# Antibody substitutions at the surface of a DeoR family regulator

The target was a DeoR family transcriptional regulator from Bacillota, possibly a single domain: MYQEERMNKILEYLKINKRIKVDEICKMCNVSRDTARRDLVNLEKEGAILRTHGGAILPNTRGKVKNYEDRLLAYPAEKNL

The starting binder was an antibody Fv: VH: QVQLVQSGAEVKKPGSSVKVSCKASGGFFSSYGFSWVRQAPGQGLEWMGWIDPLWGKTNYAQKFQGRVIITADESSNTAYMELNSLKSEDTAVYYCAKIEEDIVPGRPVTLVYWLDIWGQGTMVTVSS VL: DIVLTQTPLSLPVSLGDQASISCRSSQSLLHSNGNNLLHWYLQKPGQSPKLLIYKVSDRASGVPDRFSGSGSGTDFTLKISRVEAEDLGVYFCSQADPYATFTFGAGTKLELK

This is the structural model for those sequences.
Amino acid sequence: MYQEERMNKILEYLKINKRIKVDEICKMCNVSRDTARRDLVNLEKEGAILRTHGGAILPNTRGKVKNYEDRLLAYPAEKNL
Amino acid sequence: QVQLVQSGAEVKKPGSSVKVSCKASGGFFSSYGFSWVRQAPGQGLEWMGWIDPLWGKTNYAQKFQGRVIITADESSNTAYMELNSLKSEDTAVYYCAKIEEDIVPGRPVTLVYWLDIWGQGTMVTVSS
Amino acid sequence: DIVLTQTPLSLPVSLGDQASISCRSSQSLLHSNGNNLLHWYLQKPGQSPKLLIYKVSDRASGVPDRFSGSGSGTDFTLKISRVEAEDLGVYFCSQADPYATFTFGAGTKLELK
Repeated sequence: MYQEERMNKILEYLKINKRIKVDEICKMCNVSRDTARRDLVNLEKEGAILRTHGGAILPNTRGKVKNYEDRLLAYPAEKNL
Repeated sequence: QVQLVQSGAEVKKPGSSVKVSCKASGGFFSSYGFSWVRQAPGQGLEWMGWIDPLWGKTNYAQKFQGRVIITADESSNTAYMELNSLKSEDTAVYYCAKIEEDIVPGRPVTLVYWLDIWGQGTMVTVSS
Repeated sequence: DIVLTQTPLSLPVSLGDQASISCRSSQSLLHSNGNNLLHWYLQKPGQSPKLLIYKVSDRASGVPDRFSGSGSGTDFTLKISRVEAEDLGVYFCSQADPYATFTFGAGTKLELK
């Protein structure tokens, strides 16, 4: 399965389930943990996902962030990743 | 079902270091974050930090910044917490716990976290 | 930083009593989407803490319905409708924000009179 096909499958899963874990990518796409991680890195670079513990969620694309608490929804960015 | 098994009790001298292990079984190690929490004798729970093995990302409580190192070894499904420059007030039971998360519906979507599975604890005693 | 203040710190009971434990947050835990980010743990004597209630009112697997959680904003309550011997121990409230910090209340010890 080509990387573009995998990344599309990941996004389709996220549209339905709202979140995805790395083991779900590995099972769904029959790939290693490292391949799944790389696919998520590429999706993040495109702005298509936000990181979570061991996986990803879709970004909030509806409405603006209105207050400080809403800004805290995302997984904390590492300064030195 | 995930289980967390920690290394055995340790007795340490002030100024030394301790490294506690937390082996995860029954799940996919990189699909979860792991938190470290300690409890001094007769005291409450104190959060120390967490690691996300997938991303290699850590976060430390300000109190422990510079003294704690949390690592993970994917090949052995084991998280580690190392605490340096030990003092007598570091005498405590040290727990590892699995971070669980959920998406709470709303605009925007909220992530919520809690600690659903805890290890059995590791007693670390710091004395002269 | 968010501070969680539990009252009482010690709660002596007889078996069969109703028990009520309070947790007050220094800042509102109410998210703009209406959700509160507060959880409860029980540490039985000689054991690790175990998840009891998450997201204010959701019982963890295997937790009997005599346990109920309620509250919003800064004030949260855990109630036990009829205390049993297996309920004795220390109860901790906790919050975890999306950016990193887990905080705990000081604990409430539920013990026999």

The site combined a helical face (V22, D23, R33, R37), a basic loop (K18, R19, K21), a loop around H53 and a stretch around Y75. Target residues are unprefixed, while H: and L: mark the antibody's heavy and light chains, each numbered sequentially. All structures and binding effects were computed rather than measured. Each trial modified the best design so far, termed the reference.

## Trial 1

H:L54A shortened a leucine lying against V22, R33, R37 and G54, while H:T110V replaced a threonine grazing L73. Here predicted binding fell sharply. Alanine no longer reached V22 or R33, suggesting an underfilled site, although neither substitution was isolated.

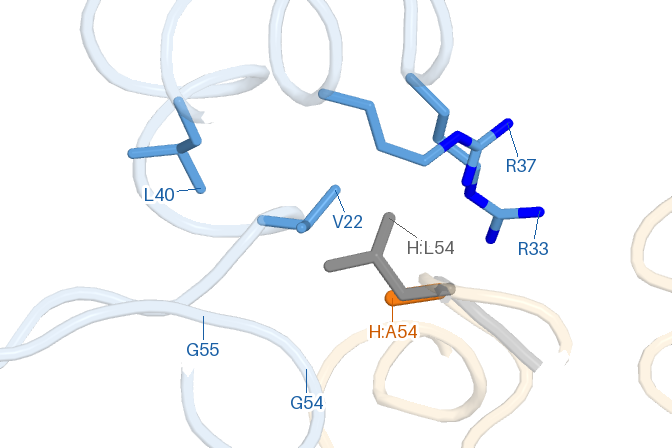
H:L54A beside V22, R33 and R37, with the old side chain gray, the new orange and target residues blue. Only one of the repeated predictions is pictured each time, with dashes for its possible hydrogen bonds; only those that persist from model to model count as bonds in the text.

## Trial 2

H:L54Y enlarged the same leucine, and H:D102K reversed a charge paired with R19. What the pair did was reduce predicted binding. Tyrosine kept the leucine's neighbors, but the antibody shifted and lysine found no stable partner. Either bulk or the lost salt bridge could have been responsible.

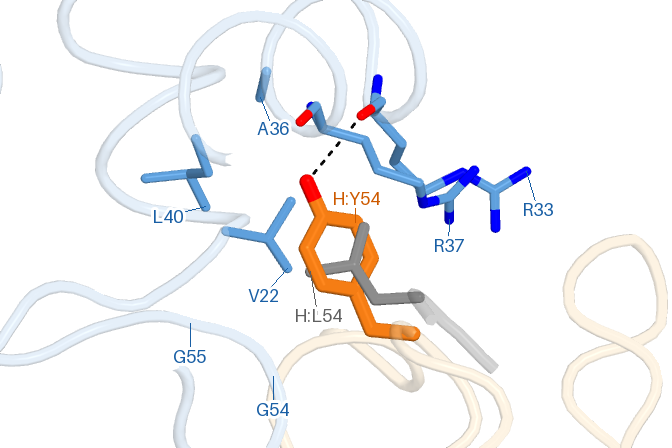
H:L54Y among V22, R33 and R37.

## Trial 3

H:E101W replaced a glutamate contacting R19, K21, T52 and H53, and H:Y113T removed a ring resting against H53. Relative to the reference, predicted binding deteriorated greatly. No reliable complex emerged. Tryptophan may have crowded a polar site while threonine left H53 less covered.

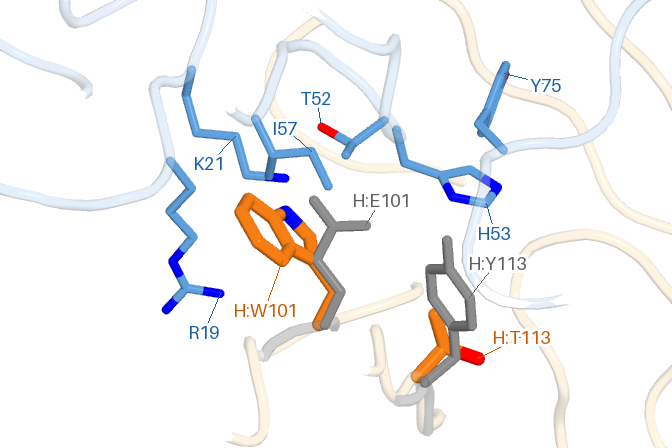
H:E101W and H:Y113T, overlaid on the reference pose near K21 and H53.

## Trial 4

H:K57L replaced a lysine lying along Y75, P76 and A77, while H:E101Y replaced the glutamate paired with K21. The variant's predicted affinity was far lower. Its placement was uncertain, but a second setback with an aromatic at H:101 suggested limited room there.

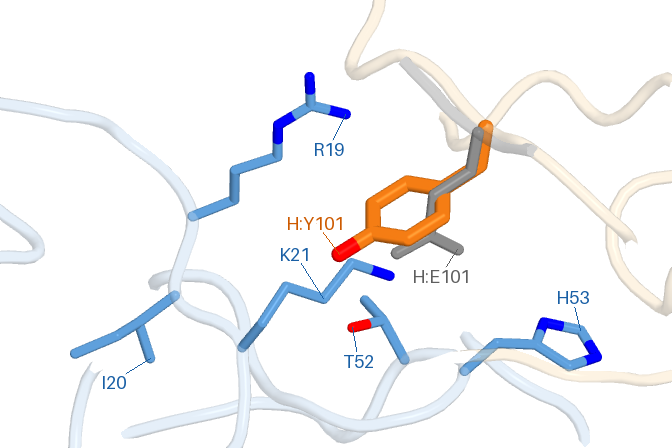
H:E101Y, overlaid on the reference pose near R19, K21 and T52.

## Trial 5

H:D52L replaced an aspartate hydrogen-bonded to Y75 and the G54 backbone, and H:K57P replaced the lysine beside Y75. Computed against the reference, the outcome was strongly negative, with no dependable binding geometry. Leucine's side chain cannot form those bonds, and proline may have distorted CDR-H2.

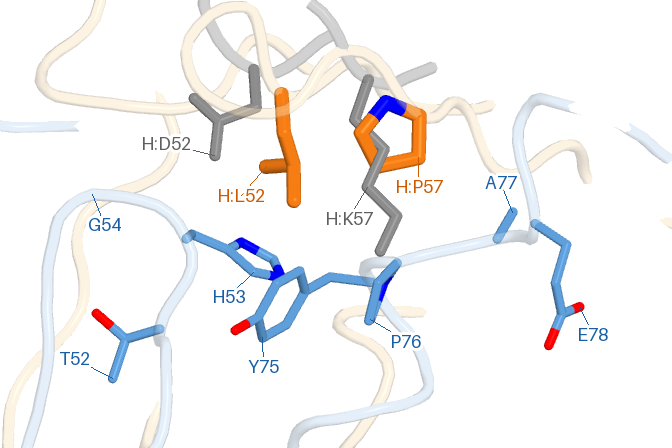
H:D52L and H:K57P near G54, Y75 and P76.

## Trial 6

H:F34Y altered a residue without lasting target contact, and H:V109I enlarged one brushing N60 and L73. The variant gave a predicted affinity gain and became the reference. Tyrosine stayed off the target and isoleucine merely grazed L58, so direct contacts did not explain the gain. Elsewhere, H:E101 acquired a salt bridge to R19 and L:Y99 reached Y68, suggesting an indirect effect.

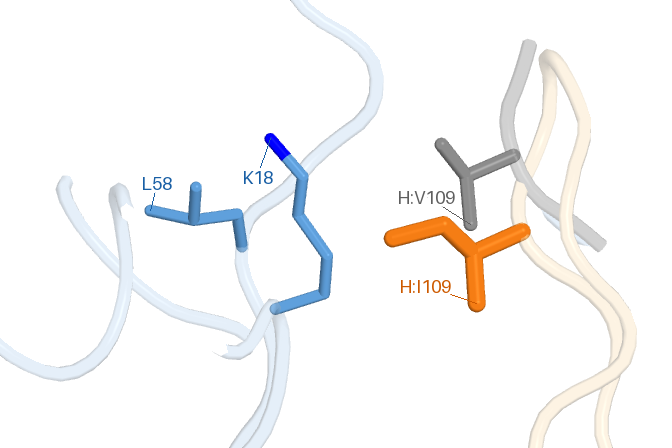
H:V109I near K18 and L58.

## Trial 7

H:G33Y added a ring where glycine skimmed H53, and H:L111I reshaped a leucine touching T52. Here predicted binding dropped steeply. The complex could not be modelled reliably; tyrosine may have been too large to fit beside H53.

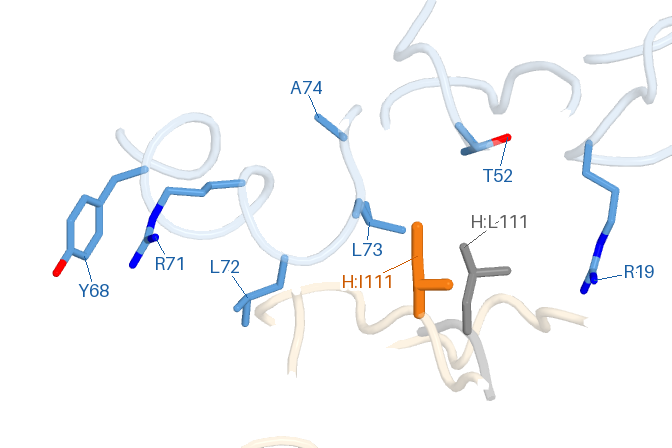
H:L111I near R19, T52 and L73.

## Trial 8

H:F28W enlarged a ring covering V22, D23 and R33, while H:S30A removed a hydroxyl bonded to R33. Their effect was to reduce predicted binding greatly. The antibody moved, tryptophan met D23 and E24, and alanine touched R33 without a hydrogen bond. Both changes plausibly loosened the hold on R33.

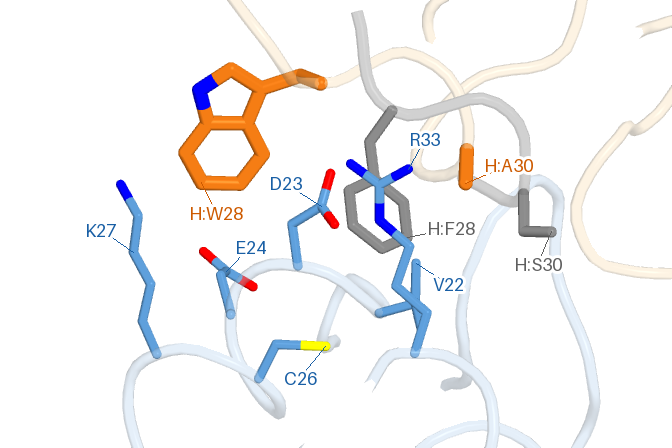
H:F28W and H:S30A near D23, E24 and R33.

## Trial 9

H:L54Y again replaced the leucine between R33 and R37, now with L:Y99N, which removed a ring contacting Y68 and L72. Relative to the reference, modelled binding deteriorated. Asparagine touched P76 instead. H:Y54 hydrogen-bonded to the target backbone, but as in trial 2, the pose shifted and H:P53 lost its bond to R33, suggesting that tyrosine fitted poorly.

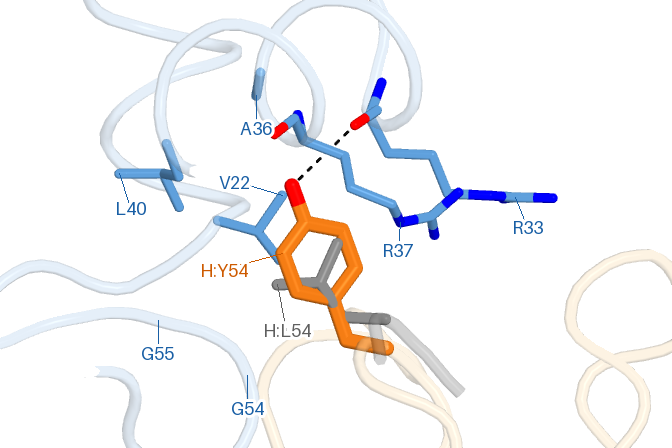
H:L54Y beside R33, R37 and G54.

## Trial 10

H:S30Q and H:S31E lengthened two serines, the first hydrogen-bonded to R33 and the second to K21 and D23. Predicted affinity was far lower than the reference's. No trustworthy pose was obtained; crowding, or repulsion between glutamate and D23, was a plausible cause.

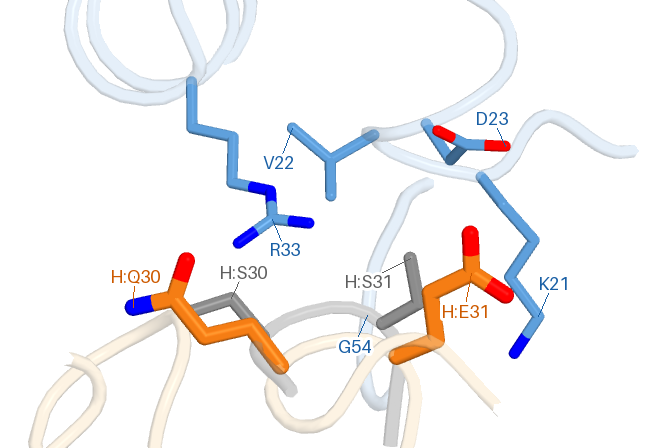
H:S30Q and H:S31E near K21, D23 and R33.

## Trial 11

H:T110N and L:Q27I changed residues lacking persistent target contacts. The computed outcome was essentially flat, and neither was kept. Asparagine reached L73 while isoleucine remained unengaged, suggesting that these peripheral positions contributed little.

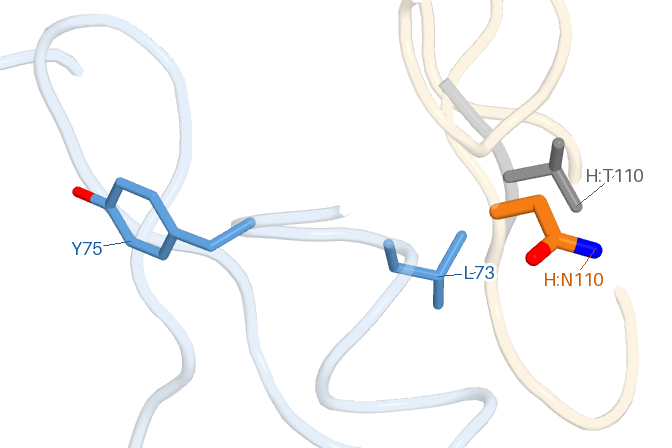
H:T110N near L73 and Y75.

## Trial 12

H:T110H replaced the same threonine, and L:Y99G removed the ring against Y68 and L72. The variant gave roughly equal predicted affinity and was not retained. Histidine found no steady partner, and glycine only brushed P76. In the shifted pose, new packing by H:F28 and H:I109 may have compensated.

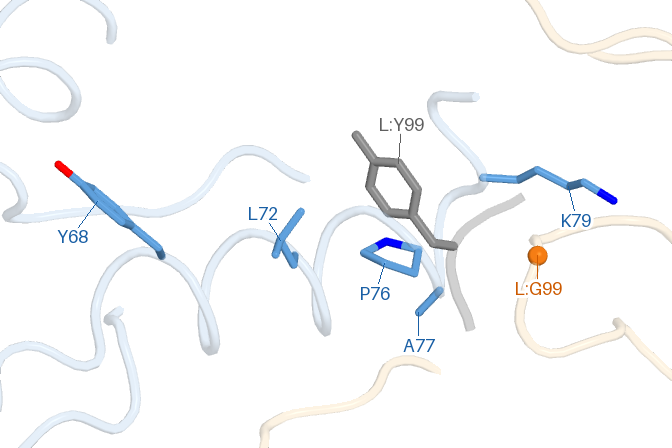
L:Y99G near Y68, L72 and P76.

## Trial 13

H:L54G removed the side chain nestled among V22, R33 and R37, while L:S32V changed a noncontacting serine. Here predicted binding fell heavily, and the antibody's placement was unresolved. As with alanine, lost hydrophobic packing at H:54 was a likely cause.

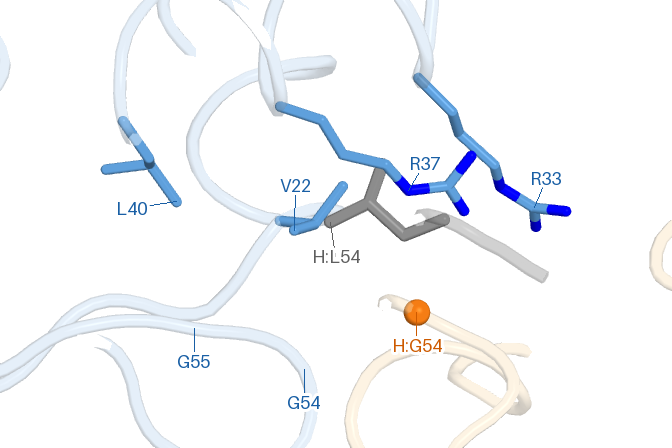
H:L54G among V22, R33 and R37.

## Trial 14

H:G33S replaced the glycine skimming H53, and L:S32P replaced the noncontacting serine. What the pair did was boost predicted binding, and it became the reference. The new serine lay against H53 and hydrogen-bonded to it, whereas proline stayed clear of the target. A small polar group probably fitted where tyrosine had not, although proline's contribution could not be separated.

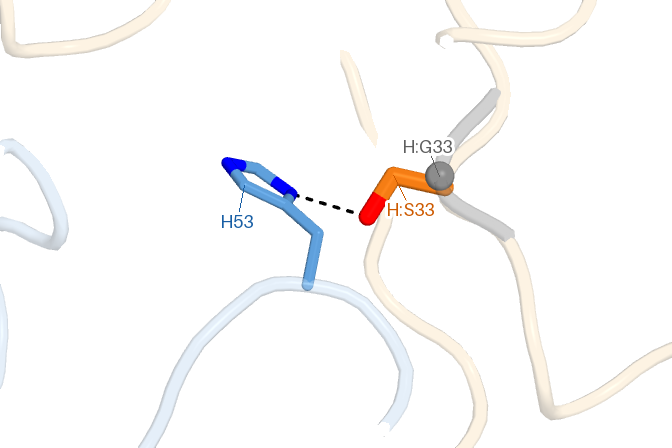
H:G33S beside H53.

## Trial 15

H:E101L replaced the glutamate engaging R19, K21 and T52, and H:I103V trimmed a residue against K18 and R19. Relative to the reference, predicted binding was about unchanged, and neither was adopted. Leucine kept the backbone bond to R19 and leaned on R19 and H53, while valine retained K18. A new salt bridge from H:E100 to R19 may have offset the one lost with K21.

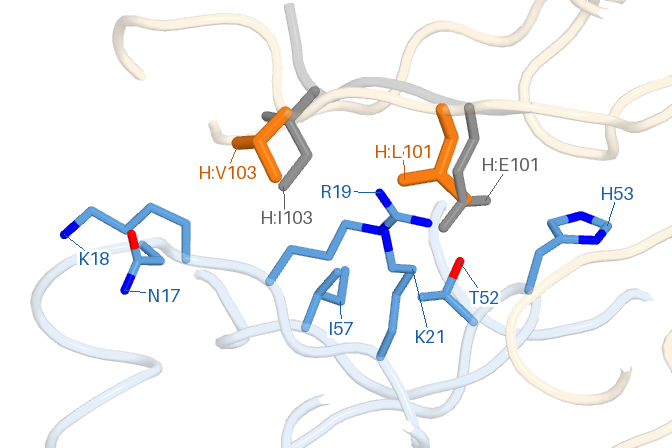
H:E101L and H:I103V near K18, R19 and H53.

## Trial 16

H:E101L replaced that glutamate again, while L:Y99G removed a ring now resting on P76. Predicted affinity was far lower, and no reliable pose emerged. Each substitution had been tolerated in another setting, so the losses may have compounded, or their earlier partners may have cushioned them.

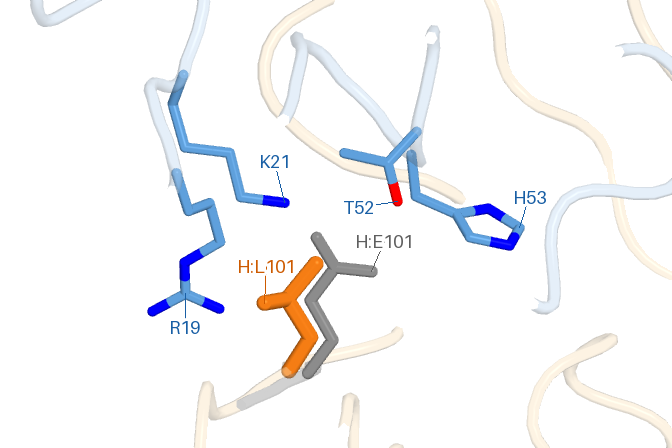
H:E101L, overlaid on the reference pose near R19, K21 and T52.

## The final design and the target's preferences

The best design carried H:G33S, H:F34Y, H:V109I and L:S32P, and was predicted to bind far better than the start: VH: QVQLVQSGAEVKKPGSSVKVSCKASGGFFSSYSYSWVRQAPGQGLEWMGWIDPLWGKTNYAQKFQGRVIITADESSNTAYMELNSLKSEDTAVYYCAKIEEDIVPGRPITLVYWLDIWGQGTMVTVSS VL: DIVLTQTPLSLPVSLGDQASISCRSSQSLLHPNGNNLLHWYLQKPGQSPKLLIYKVSDRASGVPDRFSGSGSGTDFTLKISRVEAEDLGVYFCSQADPYATFTFGAGTKLELK

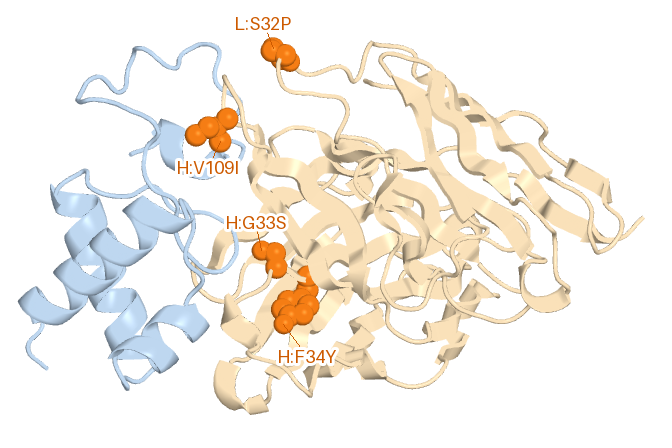
The final complex, with the target pale blue, the binder pale orange and substituted side chains as orange spheres.

The predictions favored an interface carried by the heavy chain, although paired substitutions left individual preferences inferred. On the helical face, they favored phenylalanine at H:28, small hydrogen-bonding serines at H:30 and H:31, and a medium-sized hydrophobic leucine at H:54. The untested H:W55 and H:E74 added packing and a salt bridge to R33, respectively.

Around H53, they favored serine at H:33, aspartate at H:52 and an aromatic at H:113, with H:K57 alongside Y75. The basic loop was matched by acidic H:E101 and H:D102 and aliphatic H:I103.

The predictions argued against shrinking H:54 or placing tyrosine there, against aromatics at H:33 or H:101, and against lengthening the paired serines or reversing the charge at H:102. They also cautioned against assuming that separately tolerated losses, such as those at H:101 and L:99, could be combined.